Target, a flavodoxin-like protein from Porphyromonadaceae: MKVLVIYSHTYHEKSYAGKAILEVLKAQPNVEIRNLEELYPDLNKIDIAAEQEALVGADVIIFHHPVFWFSVPAAMKRYLDQVFQYGFAYGTGGDKLKGKKFIHSYTTGSGAATFEDSEFSSALSLPLKCTAAYTQMDYVGAFPLYGQLSLTNPNVAQEAREHAEKLVSLLKTL

Starting design, a 63-residue minibinder: MTPEARQIDTEAMSLPEIFRKLLGMVRGMEESEVEPIVEDLAAALGITPEEFKRRVRAYEAAQ

In silico complex, binder last:
Amino acid sequence: MKVLVIYSHTYHEKSYAGKAILEVLKAQPNVEIRNLEELYPDLNKIDIAAEQEALVGADVIIFHHPVFWFSVPAAMKRYLDQVFQYGFAYGTGGDKLKGKKFIHSYTTGSGAATFEDSEFSSALSLPLKCTAAYTQMDYVGAFPLYGQLSLTNPNVAQEAREHAEKLVSLLKTL
Amino acid sequence: MTPEARQIDTEAMSLPEIFRKLLGMVRGMEESEVEPIVEDLAAALGITPEEFKRRVRAYEAAQ
Repeated sequence: MKVLVIYSHTYHEKSYAGKAILEVLKAQPNVEIRNLEELYPDLNKIDIAAEQEALVGADVIIFHHPVFWFSVPAAMKRYLDQVFQYGFAYGTGGDKLKGKKFIHSYTTGSGAATFEDSEFSSALSLPLKCTAAYTQMDYVGAFPLYGQLSLTNPNVAQEAREHAEKLVSLLKTL
Repeated sequence: MTPEARQIDTEAMSLPEIFRKLLGMVRGMEESEVEPIVEDLAAALGITPEEFKRRVRAYEAAQ
């Protein structure tokens, strides 16, 4: 089973959670990580064919990102806009993602109490849930990691490592 | 210095005042947005970012 992680964080080097999560996932032999800001510092140069090839070769696709304004970072949005094309991800002949498992993993700065209201929780997860449904992927679920500010949380790296270990355990059940 | 750190006068404010204002300013921010502010304030106070965070957490726990 091949797992593809599409990772985006505008400021990855400043993210304790992002670094800890990638460290755990990189240790897995069946996981390929594509760090969008690292691969494409110029977002006008996304290699669409290479990204589509990576997607086709995967059985499980994970999108992992921090929440910026209840959404994905700019690079991940640009990836979706340019890579998930008509005739590939949707439309006539656009069944290349069909049946692939999709996992949405994300981190927030604010704690769980901010997002326990269903309105905010839905805002964070629903767009990619709809995307998975529209592209005929098997939506596994959304897996948040809340409260990832080192200013107020001394355990960010440990919590992020535990989050990634839960994702690895989840992968074993698929 | 970040615009946010410029709004905190470390020479005129007590540590509790600094921490309270900072915690209000960073509500809803992501880690990468907060870290530069912490670095600027810690430097202005002559302590490490790690020590600054320890003091903020102690302040918050005492509330």

The site is built mostly from target loops. One stretch, from Leu149 to Pro154, offers the hydrogen-bonding groups of Ser150 beside the hydrophobic side chain of Leu151, and meets the binder's second, third and fourth helices. The target's His9, Tyr11, Tyr16, Pro66 and Phe68 meet the start of the third helix and the loop before it.

All structures and outcomes here are computed predictions, with no experiment behind them. Each round makes replacements in the template, the best design so far, and is judged against it.

## Round 1: Glu35

E35I, in the binder's third helix, leaves the prediction essentially level. Glu35 hydrogen-bonds to the target's Ser150, whereas isoleucine cannot and rests against the target's Lys14 instead. The exchange appears roughly even, and the template keeps glutamate.

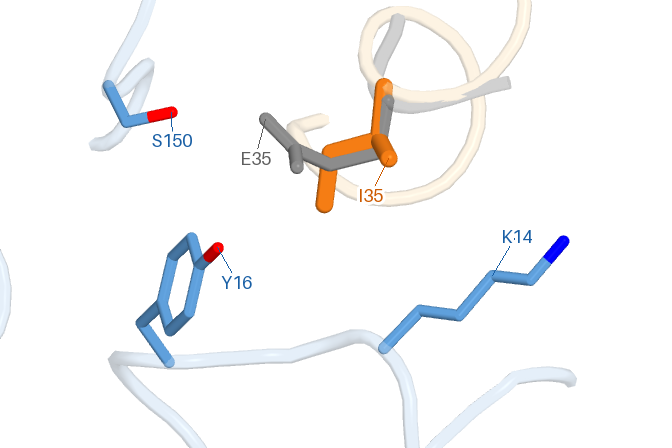
E35I with target residues Lys14, Tyr16 and Ser150, showing the old side chain in gray, the new in orange and the target's residues in blue. Each close-up shows one of several predicted models, with close polar atoms joined by dashes; the description keeps to bonds found in a majority of the models.

## Round 2: Glu31

E31D, early in the same helix, is a predicted gain and enters the template. Aspartate, one carbon shorter, keeps the hydrogen bonds to the side chain and backbone of target Ser150 and still touches Tyr16 and Leu149. The differences lie nearby: binder Ser32 reaches Lys14 and Glu35 hydrogen-bonds to Tyr16, while Glu30 leaves Pro66. The shorter acid may seat the helix more favorably.

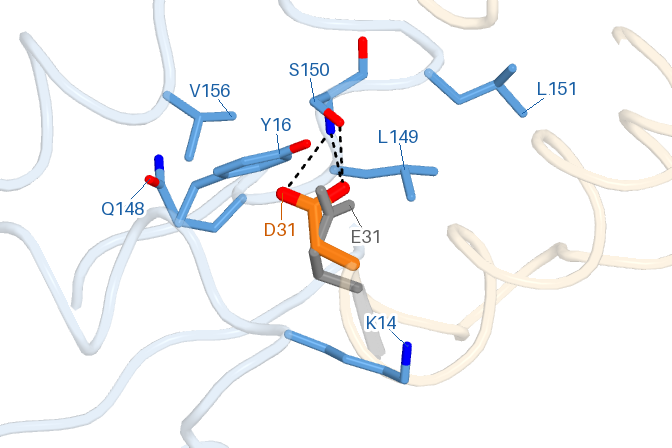
E31D among target residues including Tyr16, Leu149 and Ser150.

## Round 3: Glu30

E30R, in the binder loop before that helix, comes out behind in the prediction. Glu30 hydrogen-bonds to the target's His9 and lies against Phe68. With arginine the model cannot place the binder reliably, so the new contacts are unknown. A long, positive side chain is probably a poor substitute for an acid beside this histidine.

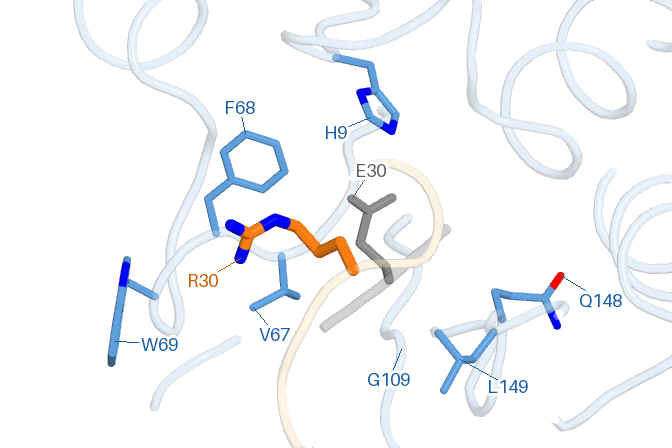
E30R near target residues including His9 and Phe68.

## Round 4: Val26

V26I, in the binder's second helix, is expected to hurt. Valine only grazes the target's Leu151, and the isoleucine variant has no dependable modelled position. There may be little room for an extra carbon, though the contacts cannot show this. Valine stays.

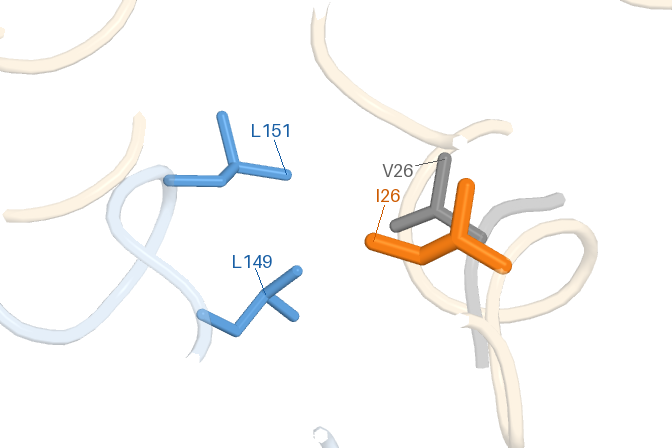
V26I with target residues Leu149 and Leu151.

## Round 5: Glu35 and Glu60

E35I and E60I together come out ahead in the prediction, and both join the template. Ile35 trades hydrogen bonds to target Tyr16 and Ser150 for packing against Lys14 and Tyr16. Ile60, in the fourth helix, touches target Thr152 as glutamate did.

Elsewhere, binder Arg57 adds a hydrogen bond to the Leu151 backbone and Glu30 regains Pro66. Binder Asp31 leaves Tyr16, Pro36 leaves Lys14, and Lys53 loses its bond to Ser150. Burying nonpolar side chains may cost less than burying acids, but neither replacement can take the credit, since the earlier E35I used a different template.

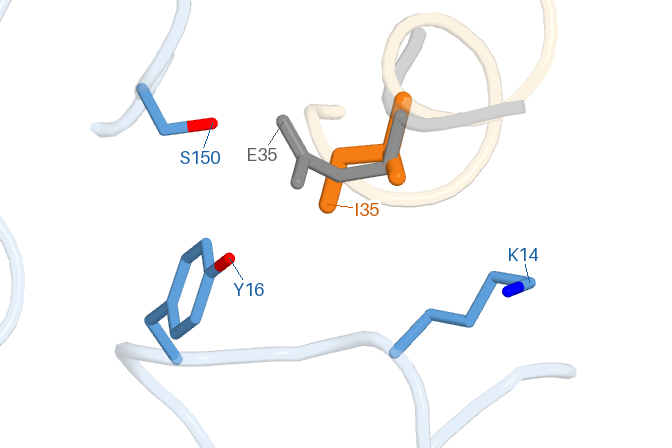
E35I with target residues Lys14, Tyr16 and Ser150.

## Round 6: Arg57

R57Y, in the fourth helix, brings a large predicted loss. Arginine hydrogen-bonds to the target backbone at Ser150 and Leu151. Tyrosine keeps the Ser150 bond and the contacts with Thr152 and Pro154, even adding Asn153, but drops the Leu151 bond. Binder Glu33 also slips off Phe68. Arginine's several donor groups seem to suit this exposed backbone better than a single hydroxyl.

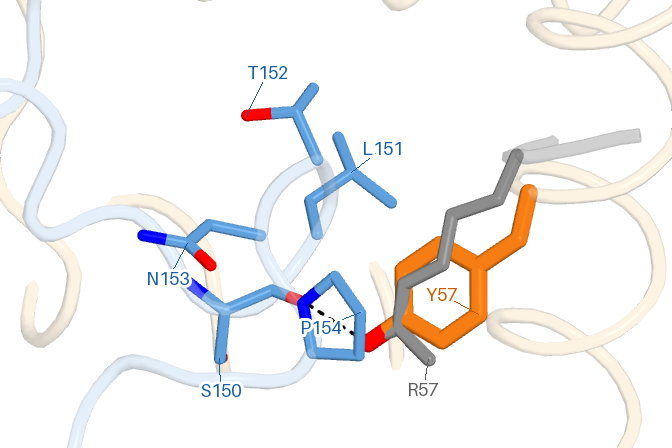
R57Y along the target loop from Ser150 to Pro154.

## Round 7: Ile35

With I35L, the design is much less likely to bind, by the model. Leucine retains target Tyr16 but loses Lys14. Binder Lys53 recovers its bond to Ser150, yet Glu30, Ser32 and Glu33 lose Pro66, Lys14 and Phe68 respectively. Leucine branches farther from the backbone than isoleucine, and the scattered losses suggest that this shape shifts the helix.

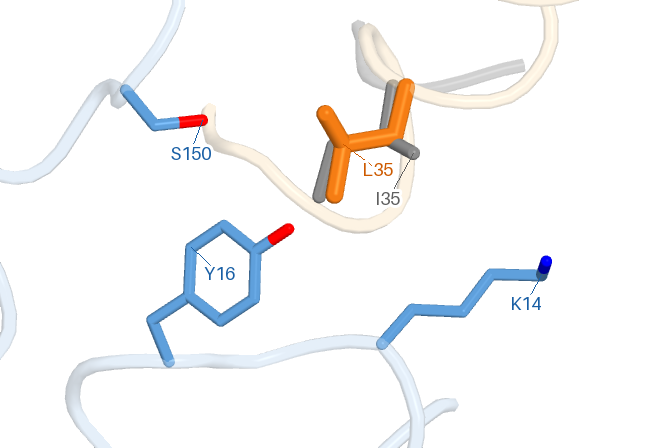
I35L with target residues Lys14, Tyr16 and Ser150.

## Round 8: Glu30

E30F falls far behind in the prediction. Phenylalanine still meets target Phe68, but gives up Pro66 and cannot make the hydrogen bond to His9. Taken with the arginine result, this suggests that the position needs a hydrogen-bond acceptor more than bulk.

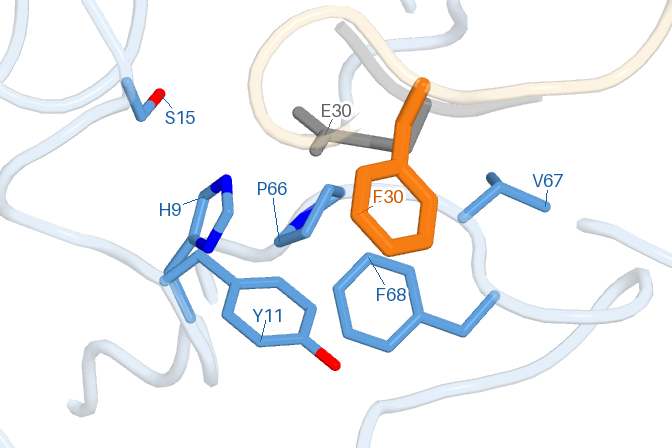
E30F near target residues including His9, Pro66 and Phe68.

## Round 9: Val38

V38I, in the third helix, is a predicted loss. Valine just brushes the target's Leu151, while isoleucine makes fuller contact. That does not explain the outcome, although crowding is possible. The template retains valine.

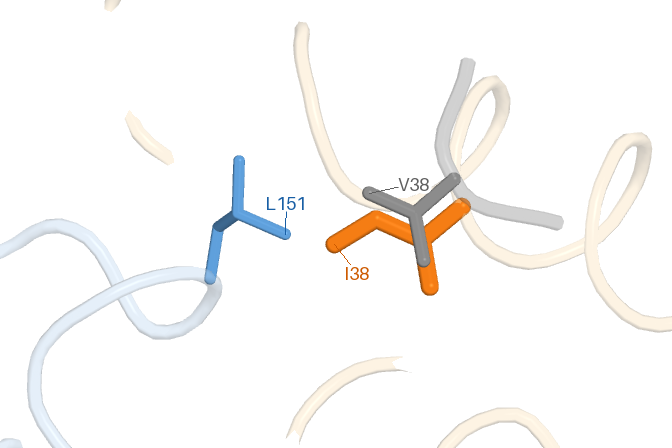
V38I beside target Leu151.

## Round 10: Leu22

L22Y, in the second helix, is expected to hurt badly. Leucine sits against target Leu151, and with tyrosine the model finds no convincing arrangement of the complex. A broad ring with a polar tip plausibly fits this hydrophobic spot poorly.

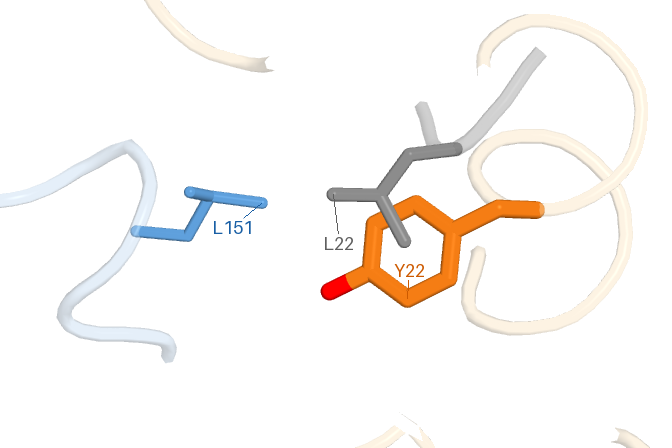
L22Y beside target Leu151.

## Round 11: Phe52

F52E, in the fourth helix, produces a steep predicted loss. Phenylalanine also helps enclose target Leu151, and the glutamate variant's placement is too uncertain to interpret. Removing the ring and putting a charge against a hydrocarbon side chain are both likely costs.

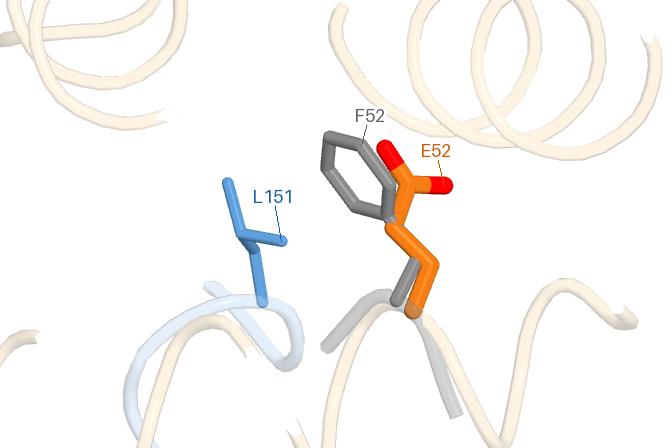
F52E beside target Leu151.

## Round 12: Ile60

I60P makes little difference to the prediction. Isoleucine touches target Thr152, whereas proline has no consistent partner. That contact seems dispensable, and so near the chain's end proline's tendency to break helices may matter little. Ile60 remains.

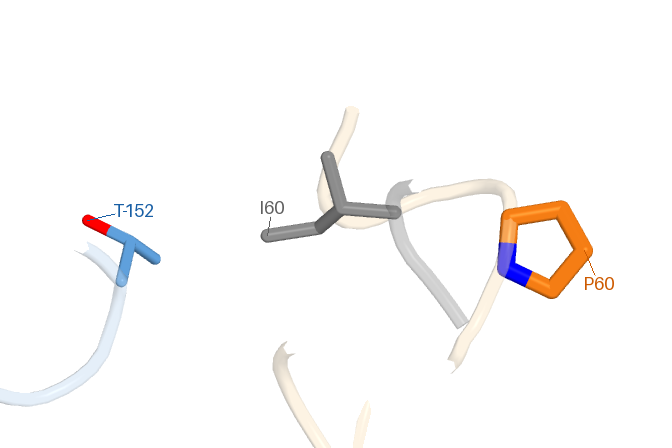
I60P beside target Thr152.

## Round 13: Arg27

R27K, in the loop after the second helix, is predicted to be neutral. Neither side chain engages the target persistently, and both are positive, so little appears to change. Arginine is kept.

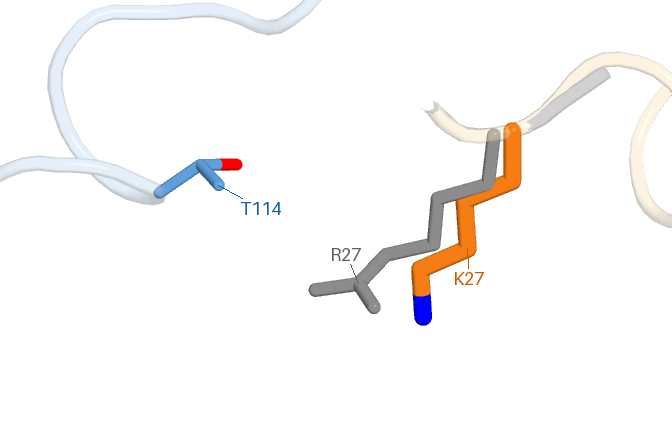
R27K near target Thr114.

## Round 14: Gly28

G28F, in the same loop, yields a large predicted gain and enters the template. Glycine has no side chain and only skims target Ser110. Phenylalanine settles among the target's Phe70, Thr114, Phe115 and Phe120. The backbone of binder Arg27 also gains a hydrogen bond to Ser110, while Ser32 loses Lys14. The ring probably helps by covering an aromatic patch that glycine left unused.

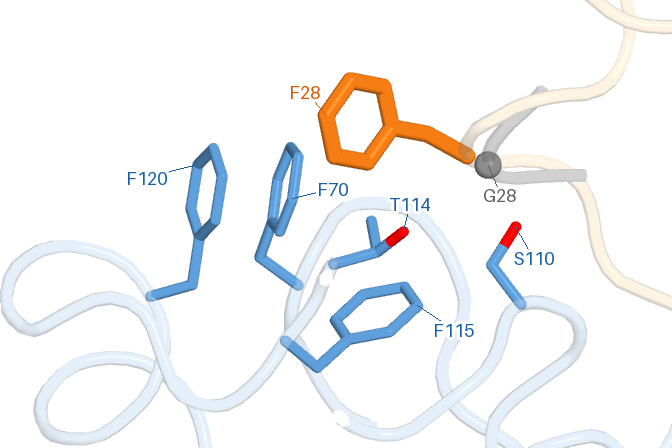
G28F with target residues Phe70, Ser110, Thr114, Phe115 and Phe120.

## Round 15: Leu22

L22I finishes about even in the prediction. Isoleucine preserves the contact with target Leu151, though binder Ile35 loses Lys14. Unlike tyrosine, it matches leucine in size and nonpolar character, which may be what this position requires. The template keeps leucine.

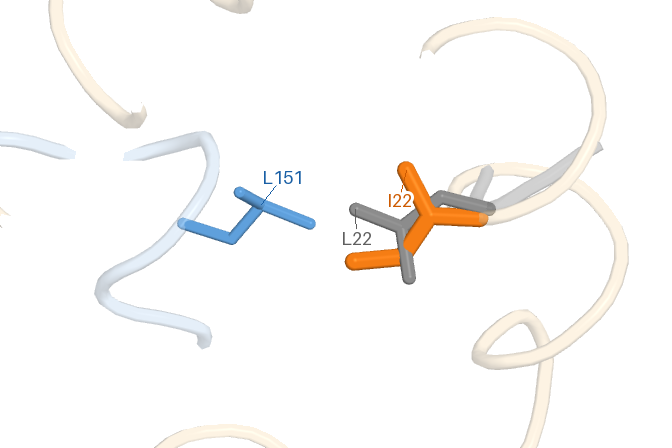
L22I beside target Leu151.

## Round 16: Val56

V56A, in the fourth helix, is expected neither to help nor to hurt. Alanine scarcely reaches target Leu151, which valine contacts, and binder Ile35 again loses Lys14. The other residues around Leu151 may be enough to cover it. Valine is retained.

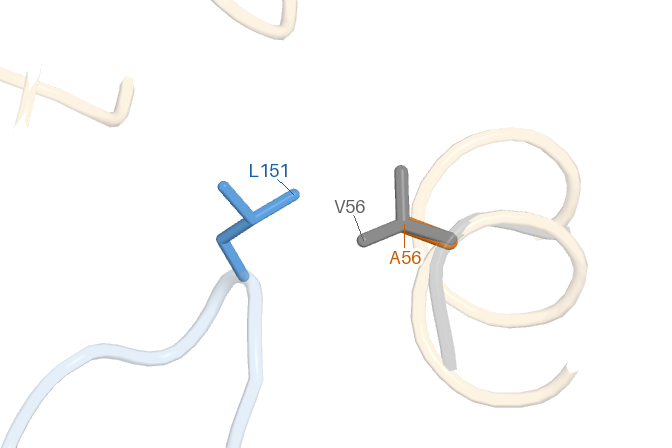
V56A beside target Leu151.

## The resulting design

The best design carries G28F, E31D, E35I and E60I. It comes out far ahead of the start in the prediction, with a confidently modelled interface.

Its sequence: MTPEARQIDTEAMSLPEIFRKLLGMVRFMEDSEVIPIVEDLAAALGITPEEFKRRVRAYIAAQ

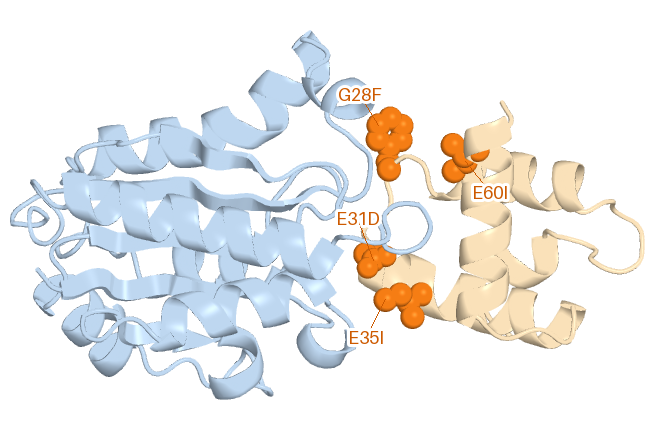
The final complex, with the target in pale blue, the binder in pale orange and side chains that differ from the start as orange spheres.

The predictions favor a binder that covers two hydrophobic features of this target. The patch around Phe70, Phe115 and Phe120 suits an aromatic ring at binder position 28. Target Leu151 suits a nonpolar surround that includes leucine or isoleucine at 22, valine at 34 and phenylalanine at 52. Valine is preferred to isoleucine at 26 and 38, while 56 tolerates alanine.

The favored polar partners are binder Glu30 for target His9, the short acid Asp31 for Ser150, and Arg57 for the backbone of Ser150 and Leu151. Beside target Lys14 and Tyr16, position 35 fares much better with isoleucine than leucine. Positions 27 and 60 appear tolerant of the changes tried. By the model, the things to avoid are extra bulk or a new charge around Leu151, and giving up the hydrogen bonds of Glu30 or Arg57.